Interviewer: What chemical problem does this site pose?

Designer: The target, a cyclophilin-like protein from Exiguobacterium, mixes greasy and polar groups on its strands and loops. A nanobody has to cover L36, F42, Y44 and Y67 while accommodating the acids D34 and E40 and the ring of H37. Every structure and binding outcome here is computed from a model, and none is measured.

Interviewer: Here are the sequences, numbered sequentially along each chain, without an antibody numbering scheme.

Target: MQIEIDDHVVVLELEPNKTTELLRKTAPFTIKMDDLHGNEKFHYFEQSFPVDPKLVRLIEAGDVMMYQNNCLVIFYETLKPTTRYTRIGKIKDVEQLLPRLGHGSVEVRFF

Starting nanobody: QVQLQESGGGLVQPGGSLRLSCAASGTTIKNDIMGWYRQAPGKERELVASIKTPSYLYYAESVEGRFTISRDNVKNTLYLQMNSLKPEDTAMYYCRDYMYNSWGQGTQVTVSS

Predicted structure:
Amino acid sequence: MQIEIDDHVVVLELEPNKTTELLRKTAPFTIKMDDLHGNEKFHYFEQSFPVDPKLVRLIEAGDVMMYQNNCLVIFYETLKPTTRYTRIGKIKDVEQLLPRLGHGSVEVRFF
Amino acid sequence: QVQLQESGGGLVQPGGSLRLSCAASGTTIKNDIMGWYRQAPGKERELVASIKTPSYLYYAESVEGRFTISRDNVKNTLYLQMNSLKPEDTAMYYCRDYMYNSWGQGTQVTVSS
């Protein structure tokens, strides 16, 4: 799966699970992602996804997670999580997106 | 249906404090990503603070160290404690629940000597 912010296209390597199977079938889509804590972008879908939330030891920049059953999260900083996530995947070459993932909202296309 | 009702605004002198409340009904807000926004006359609405978990919070630079966002899951209420208030904090303050894209009607905060 690929994602695009402005002119920058990178690969999202999906974790093989029931969540990502549905997410892939939902593509292509464009969402507005809001910022939280300067560490993540998030978007609440209107639909729910099948999930398997787990405590992850460490989140790294480029990790993509599902929070609850309908909130897609792109992390762009390293942190220790305080809640459970379902792993969606990891963005390759996330450094190309970092200038676009600062504070504020961003439009993200998934295809 | 989710409804959000803000309260606790008012007139306060510079350096004073207020606590805003956002009471939610129609759902539990326990794990929702939520935020406080403000809008001064003639300006765009801006994010002031947001919360995911008690230890995962965001503050705008202009309010960091002075404002504290919190949530009481028993009362199903979001709070904004505002200390060391300045005239530039004068605005209509809005509560938002991102999960439902829901907004309250707002509560006015006026900081004036």

Each round alters the parent sequence, the best nanobody so far. What happens with T53K and R96S?

Designer: Computed binding goes down sharply. In the parent, T53 hydrogen-bonds to the target's T82 and rests against T83, while R96 only grazes its D34. Lysine may fit poorly in the small threonine's place, but without a reliable pose I cannot separate the changes.

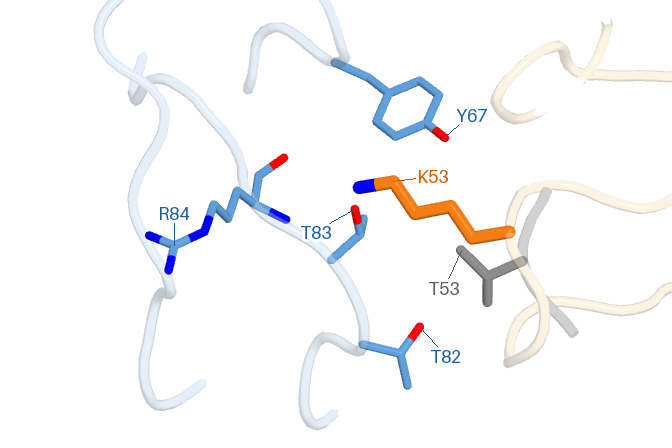
T53K overlaid on the parent's pose, with the old side chain gray, the new one orange, and the target's Y67, T82, T83 and R84 blue. In every panel, a dashed line is a polar contact in that particular model; the discussion ignores those that don't recur across predictions.

Interviewer: And L57D with Y98F?

Designer: The pair is predicted to destabilize the complex severely, leaving no dependable pose. The parent's L57 bonds through its backbone to the target's H37, and Y98 lies against the target's D34, F42 and Y44. Either the added charge or the missing hydroxyl could matter.

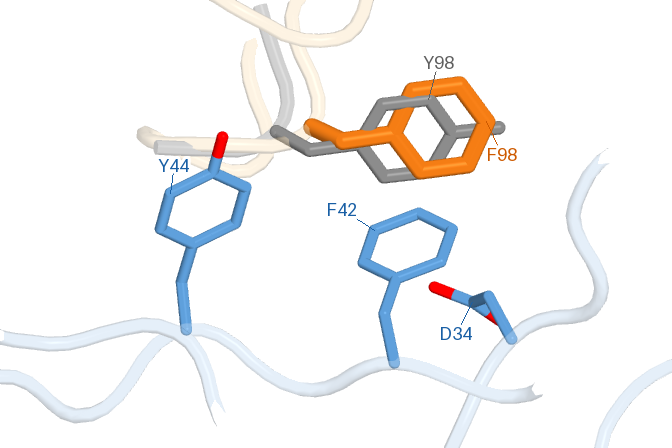
Y98F beside the target's D34, F42 and Y44.

Interviewer: What about N31G and L57I?

Designer: This is a far poorer predicted binder, with no trustworthy placement. Both original residues use backbone hydrogen bonds, N31 to the target's Y67 and Q68, and L57 to its H37. Glycine and isoleucine could in principle keep them, so the contacts don't explain the result.

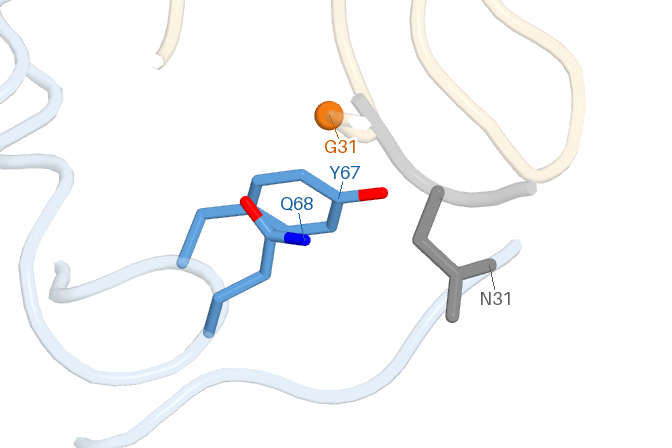
N31G overlaid on the parent's pose, near the target's Y67 and Q68.

Interviewer: Next come D32I and Y98L.

Designer: The modelled interface deteriorates badly, and the pose becomes uncertain. D32 only skims the target's Y44 and Q68, whereas Y98 sits among its aromatic rings. Leucine may be a weak substitute for that flat surface, though D32I could contribute.

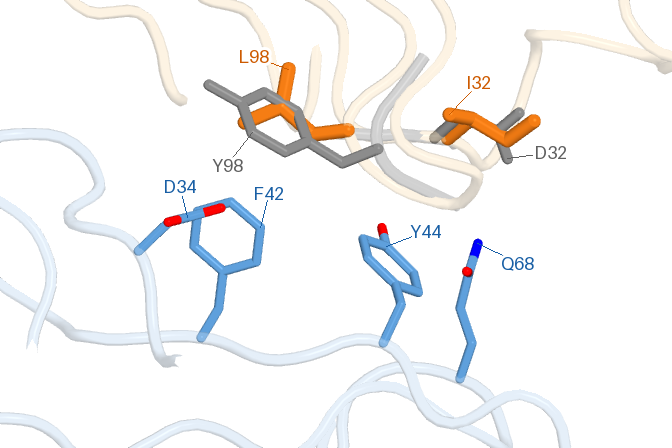
Y98L and D32I with the target's D34, F42, Y44 and Q68.

Interviewer: How do I33L and K52Y fare?

Designer: Computed binding falls steeply, with no credible pose. I33, in CDR1, nestles against the target's L36, F42, Y44 and Y67. K52, in CDR2, lies along the target's L36 and Y67, hydrogen-bonds to Y85 and forms a salt bridge with E40. Tyrosine cannot supply that charge, and leucine branches differently from isoleucine, so both are suspects.

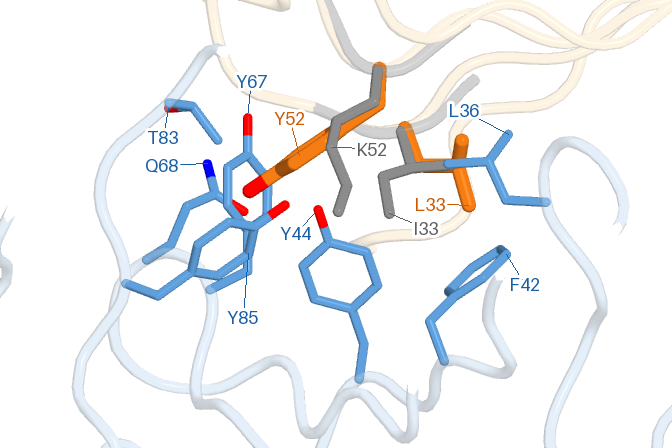
K52Y and I33L overlaid on the parent's pose, among the target's L36, F42, Y44, Y67 and Y85.

Interviewer: Then I33P and Y56E?

Designer: They are predicted to destabilize the complex greatly, and no pose is convincing. I33 makes a backbone hydrogen bond to the target's Y44, which proline could disrupt. Y56 covers the target's L36 and H37 and hydrogen-bonds to E40, which might repel a glutamate.

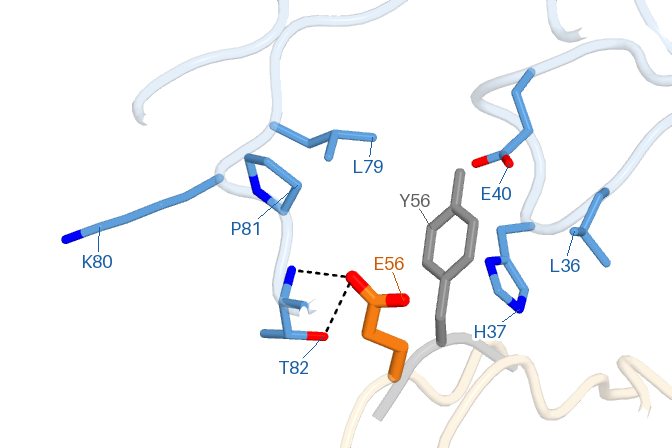
Y56E near the target's L36, H37 and E40.

Interviewer: What do S55G and Y56V do?

Designer: The variant is a poorer predicted binder. Valine still meets the target's L36 and H37 but loses E40, probably for lack of reach and a hydroxyl. Position 55 stays marginal, brushing the target's H37 instead of T82, and the binder's T53 loses its bond to T82. The starting sequence remains the parent.

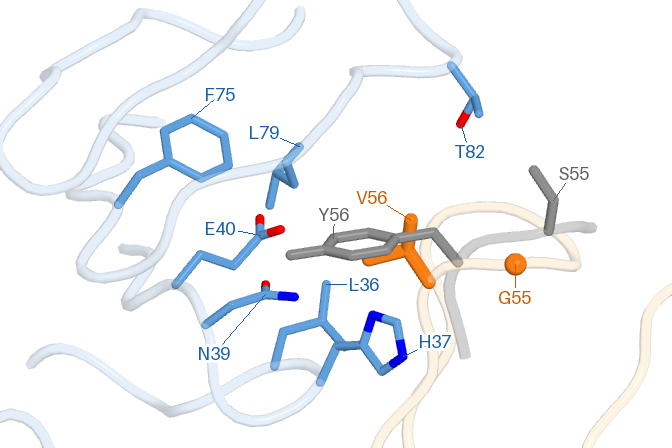
Y56V and S55G with the target's L36, H37, E40 and T82.

Interviewer: And D32H with R96K?

Designer: The modelled interface improves, so both carry forward. The contacts offer little explanation: H32 only skims the target's Y44, K96 grazes its D34 as arginine did, and the binder's N31 loses its bond to the target's Q68. Removing an acid near an acidic surface might help, but neither change is isolated.

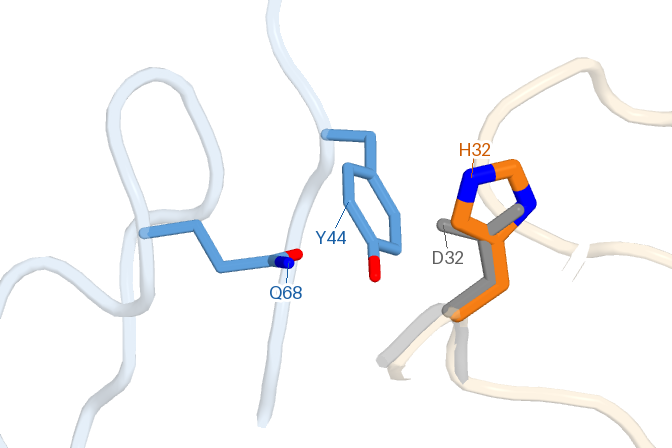
D32H beside the target's Y44 and Q68.

Interviewer: What follows from I33L and Y98D?

Designer: Computed binding drops heavily, and the model finds no reliable pose. Both positions cover the target's F42 and Y44. Aspartate would replace a ring with a negative charge near the target's D34, though I33L has now appeared in two large setbacks.

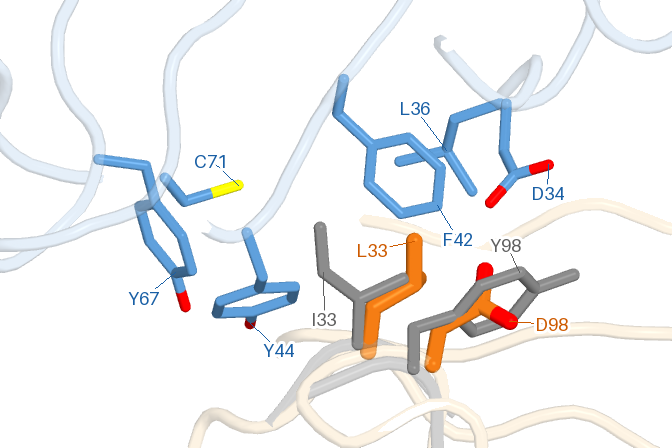
I33L and Y98D overlaid on the parent's pose, near the target's D34, L36, F42 and Y44.

Interviewer: How about K52L and Y58S?

Designer: The modelled interface deteriorates, and the parent stays. Leucine keeps contact with the target's L36 and Y67 but gives up the E40 salt bridge and the Y85 hydrogen bond. S58 still touches the target's H37, as tyrosine did, so the lost lysine seems the likelier cause.

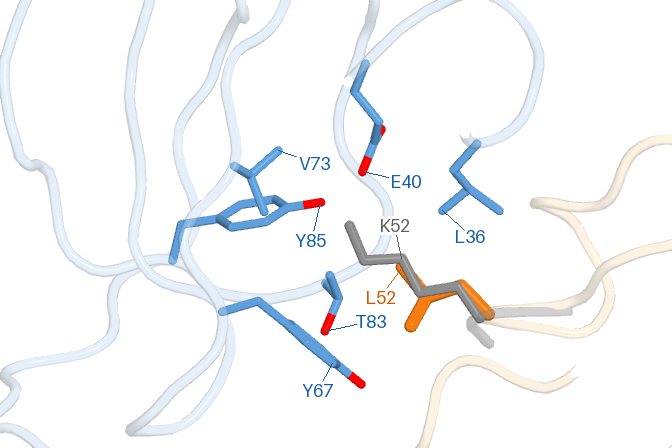
K52L among the target's L36, E40, Y67 and Y85.

Interviewer: Now N31G together with Y58S?

Designer: This is a better predicted binder and becomes the parent sequence. G31 keeps the backbone bond to the target's Y67, and S58 stays against its H37. The binder's Y56 gains a hydrogen bond to the target's N39, although I33 and K52 lose some packing. Both changes appeared in earlier setbacks, which casts suspicion on their partners then, L57I and K52L, though round three had a different parent.

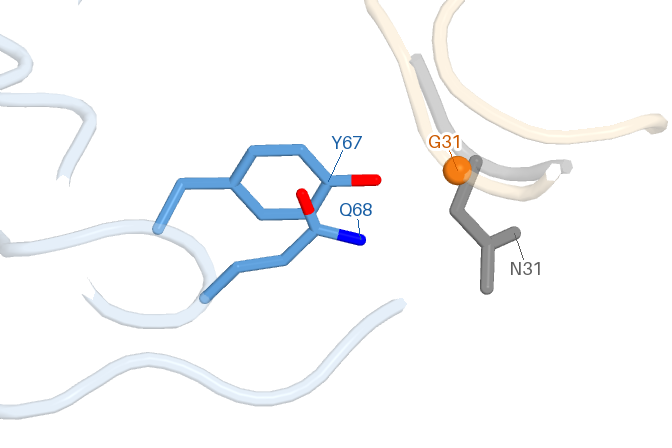
N31G beside the target's Y67 and Q68.

Interviewer: What happens with I33W and S58E?

Designer: Computed binding goes down a long way, with no dependable pose. Tryptophan may be too bulky for isoleucine's place against the target's L36, F42 and Y44. Glutamate also adds an acid by the target's H37, so the blame is unresolved.

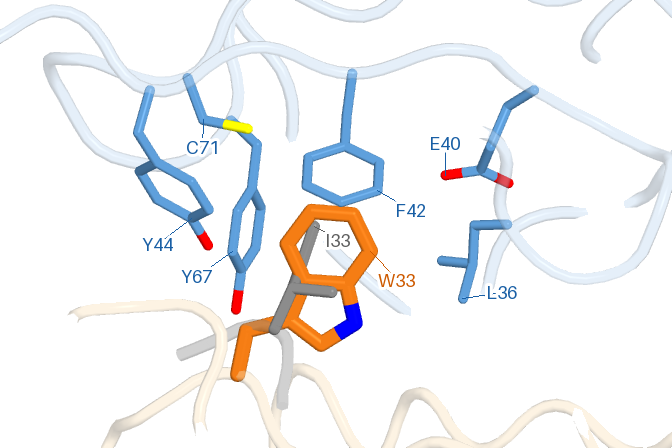
I33W among the target's L36, F42, Y44 and Y67.

Interviewer: And K30Y with S58K?

Designer: They are predicted to stabilize the complex, and both join the parent sequence. K30 only brushed the target's Q68, whereas Y30 makes a backbone hydrogen bond to it. K58 keeps serine's contact with the target's H37 and adds a bond to its backbone, plausibly through greater reach. The binder's S50 also bonds to H37, and its M99 meets the target's N70. The gain belongs to the pair.

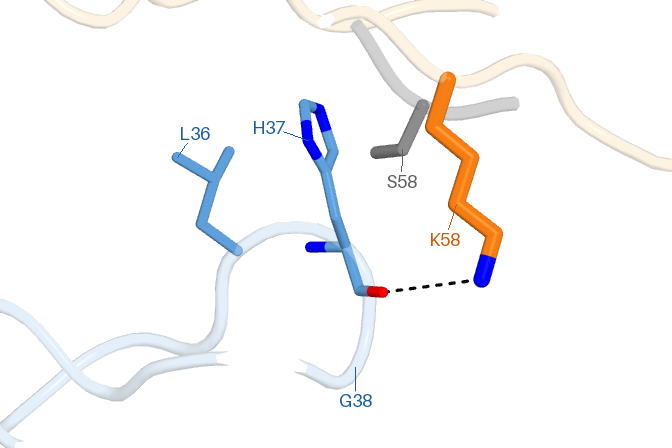
S58K beside the target's L36, H37 and G38.

Interviewer: What about I33T and S55E?

Designer: The modelled interface deteriorates, despite new contacts. T33 keeps isoleucine's partners and adds a hydrogen bond to the target's Y44, while E55 settles against its T82. However, the binder's Y56 loses the target's N39, and K52 and Y98 lose some packing. A polar side chain may suit the greasy patch less well, but E55 could also be responsible.

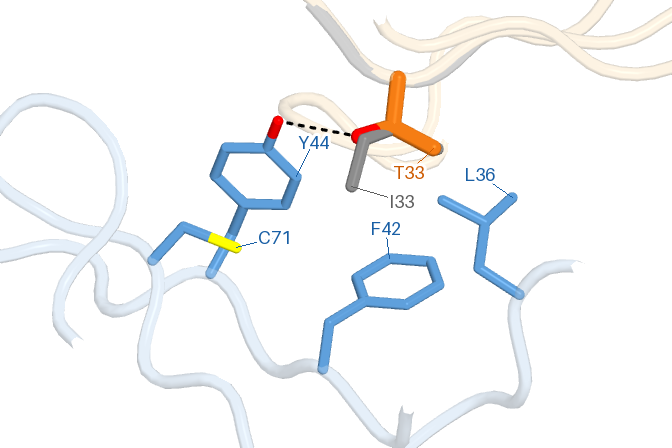
I33T against the target's L36, F42 and Y44.

Interviewer: Then Y30W and Y98I?

Designer: The result is a much poorer predicted binder, without a trustworthy pose. Y30 bonds to the target's Q68 through its backbone, which tryptophan could also do. Isoleucine removes the ring covering the target's F42 and Y44, so I suspect Y98I more.

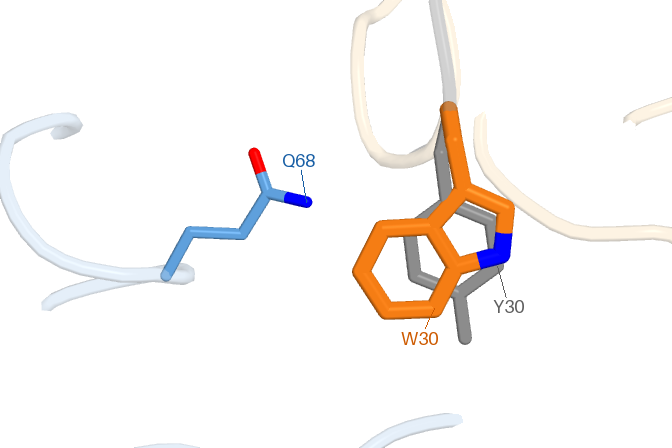
Y30W overlaid on the parent's pose, near the target's Q68.

Interviewer: And G31T with S50G?

Designer: Computed binding goes down, so neither is kept. T31 retains the backbone bond to the target's Y67 and leans on Q68, but the binder's Y30 loses its bond there. G50 has no hydroxyl to hold the target's H37 and merely grazes L36. Either loss could explain the decline.

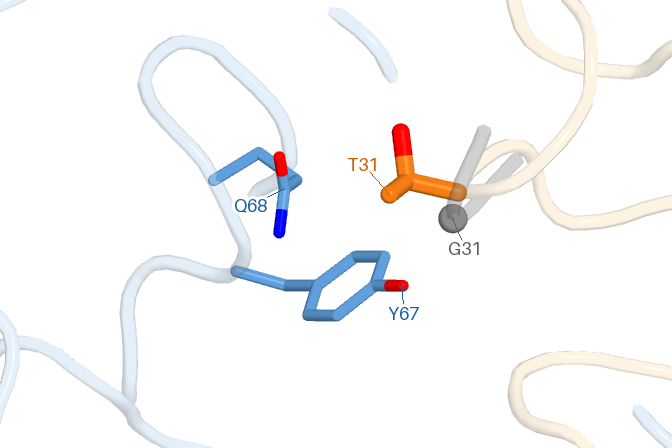
G31T beside the target's Y67 and Q68.

Interviewer: Which design is best overall?

Designer: The one from round thirteen, carrying K30Y, N31G, D32H, Y58K and R96K relative to the start. It is a far better predicted binder, with a confidently modelled interface.

Final nanobody: QVQLQESGGGLVQPGGSLRLSCAASGTTIYGHIMGWYRQAPGKERELVASIKTPSYLKYAESVEGRFTISRDNVKNTLYLQMNSLKPEDTAMYYCKDYMYNSWGQGTQVTVSS

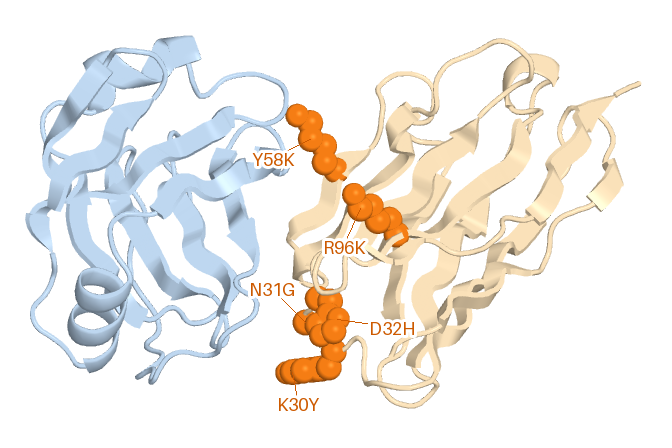
The final complex, with the target pale blue, the binder pale orange, and side chains that differ from the start as orange spheres.

Interviewer: So what does this target want from a binder?

Designer: The predictions favor isoleucine at binder position 33 and tyrosine at 98, covering the target's patch around F42 and Y44. They favor K52 and Y56 engaging the target's E40, and a small hydroxyl-bearing T53 at its T82. Around the edge, they favor S50 and K58 bonding to the target's H37, and Y30 and G31 offering backbone bonds to its Q68 and Y67.

They disfavor losing the charge at binder position 52, replacing I33, Y56 or Y98, and adding acids near the target's D34, E40 or H37. Since every change came with a partner, these preferences remain inferences.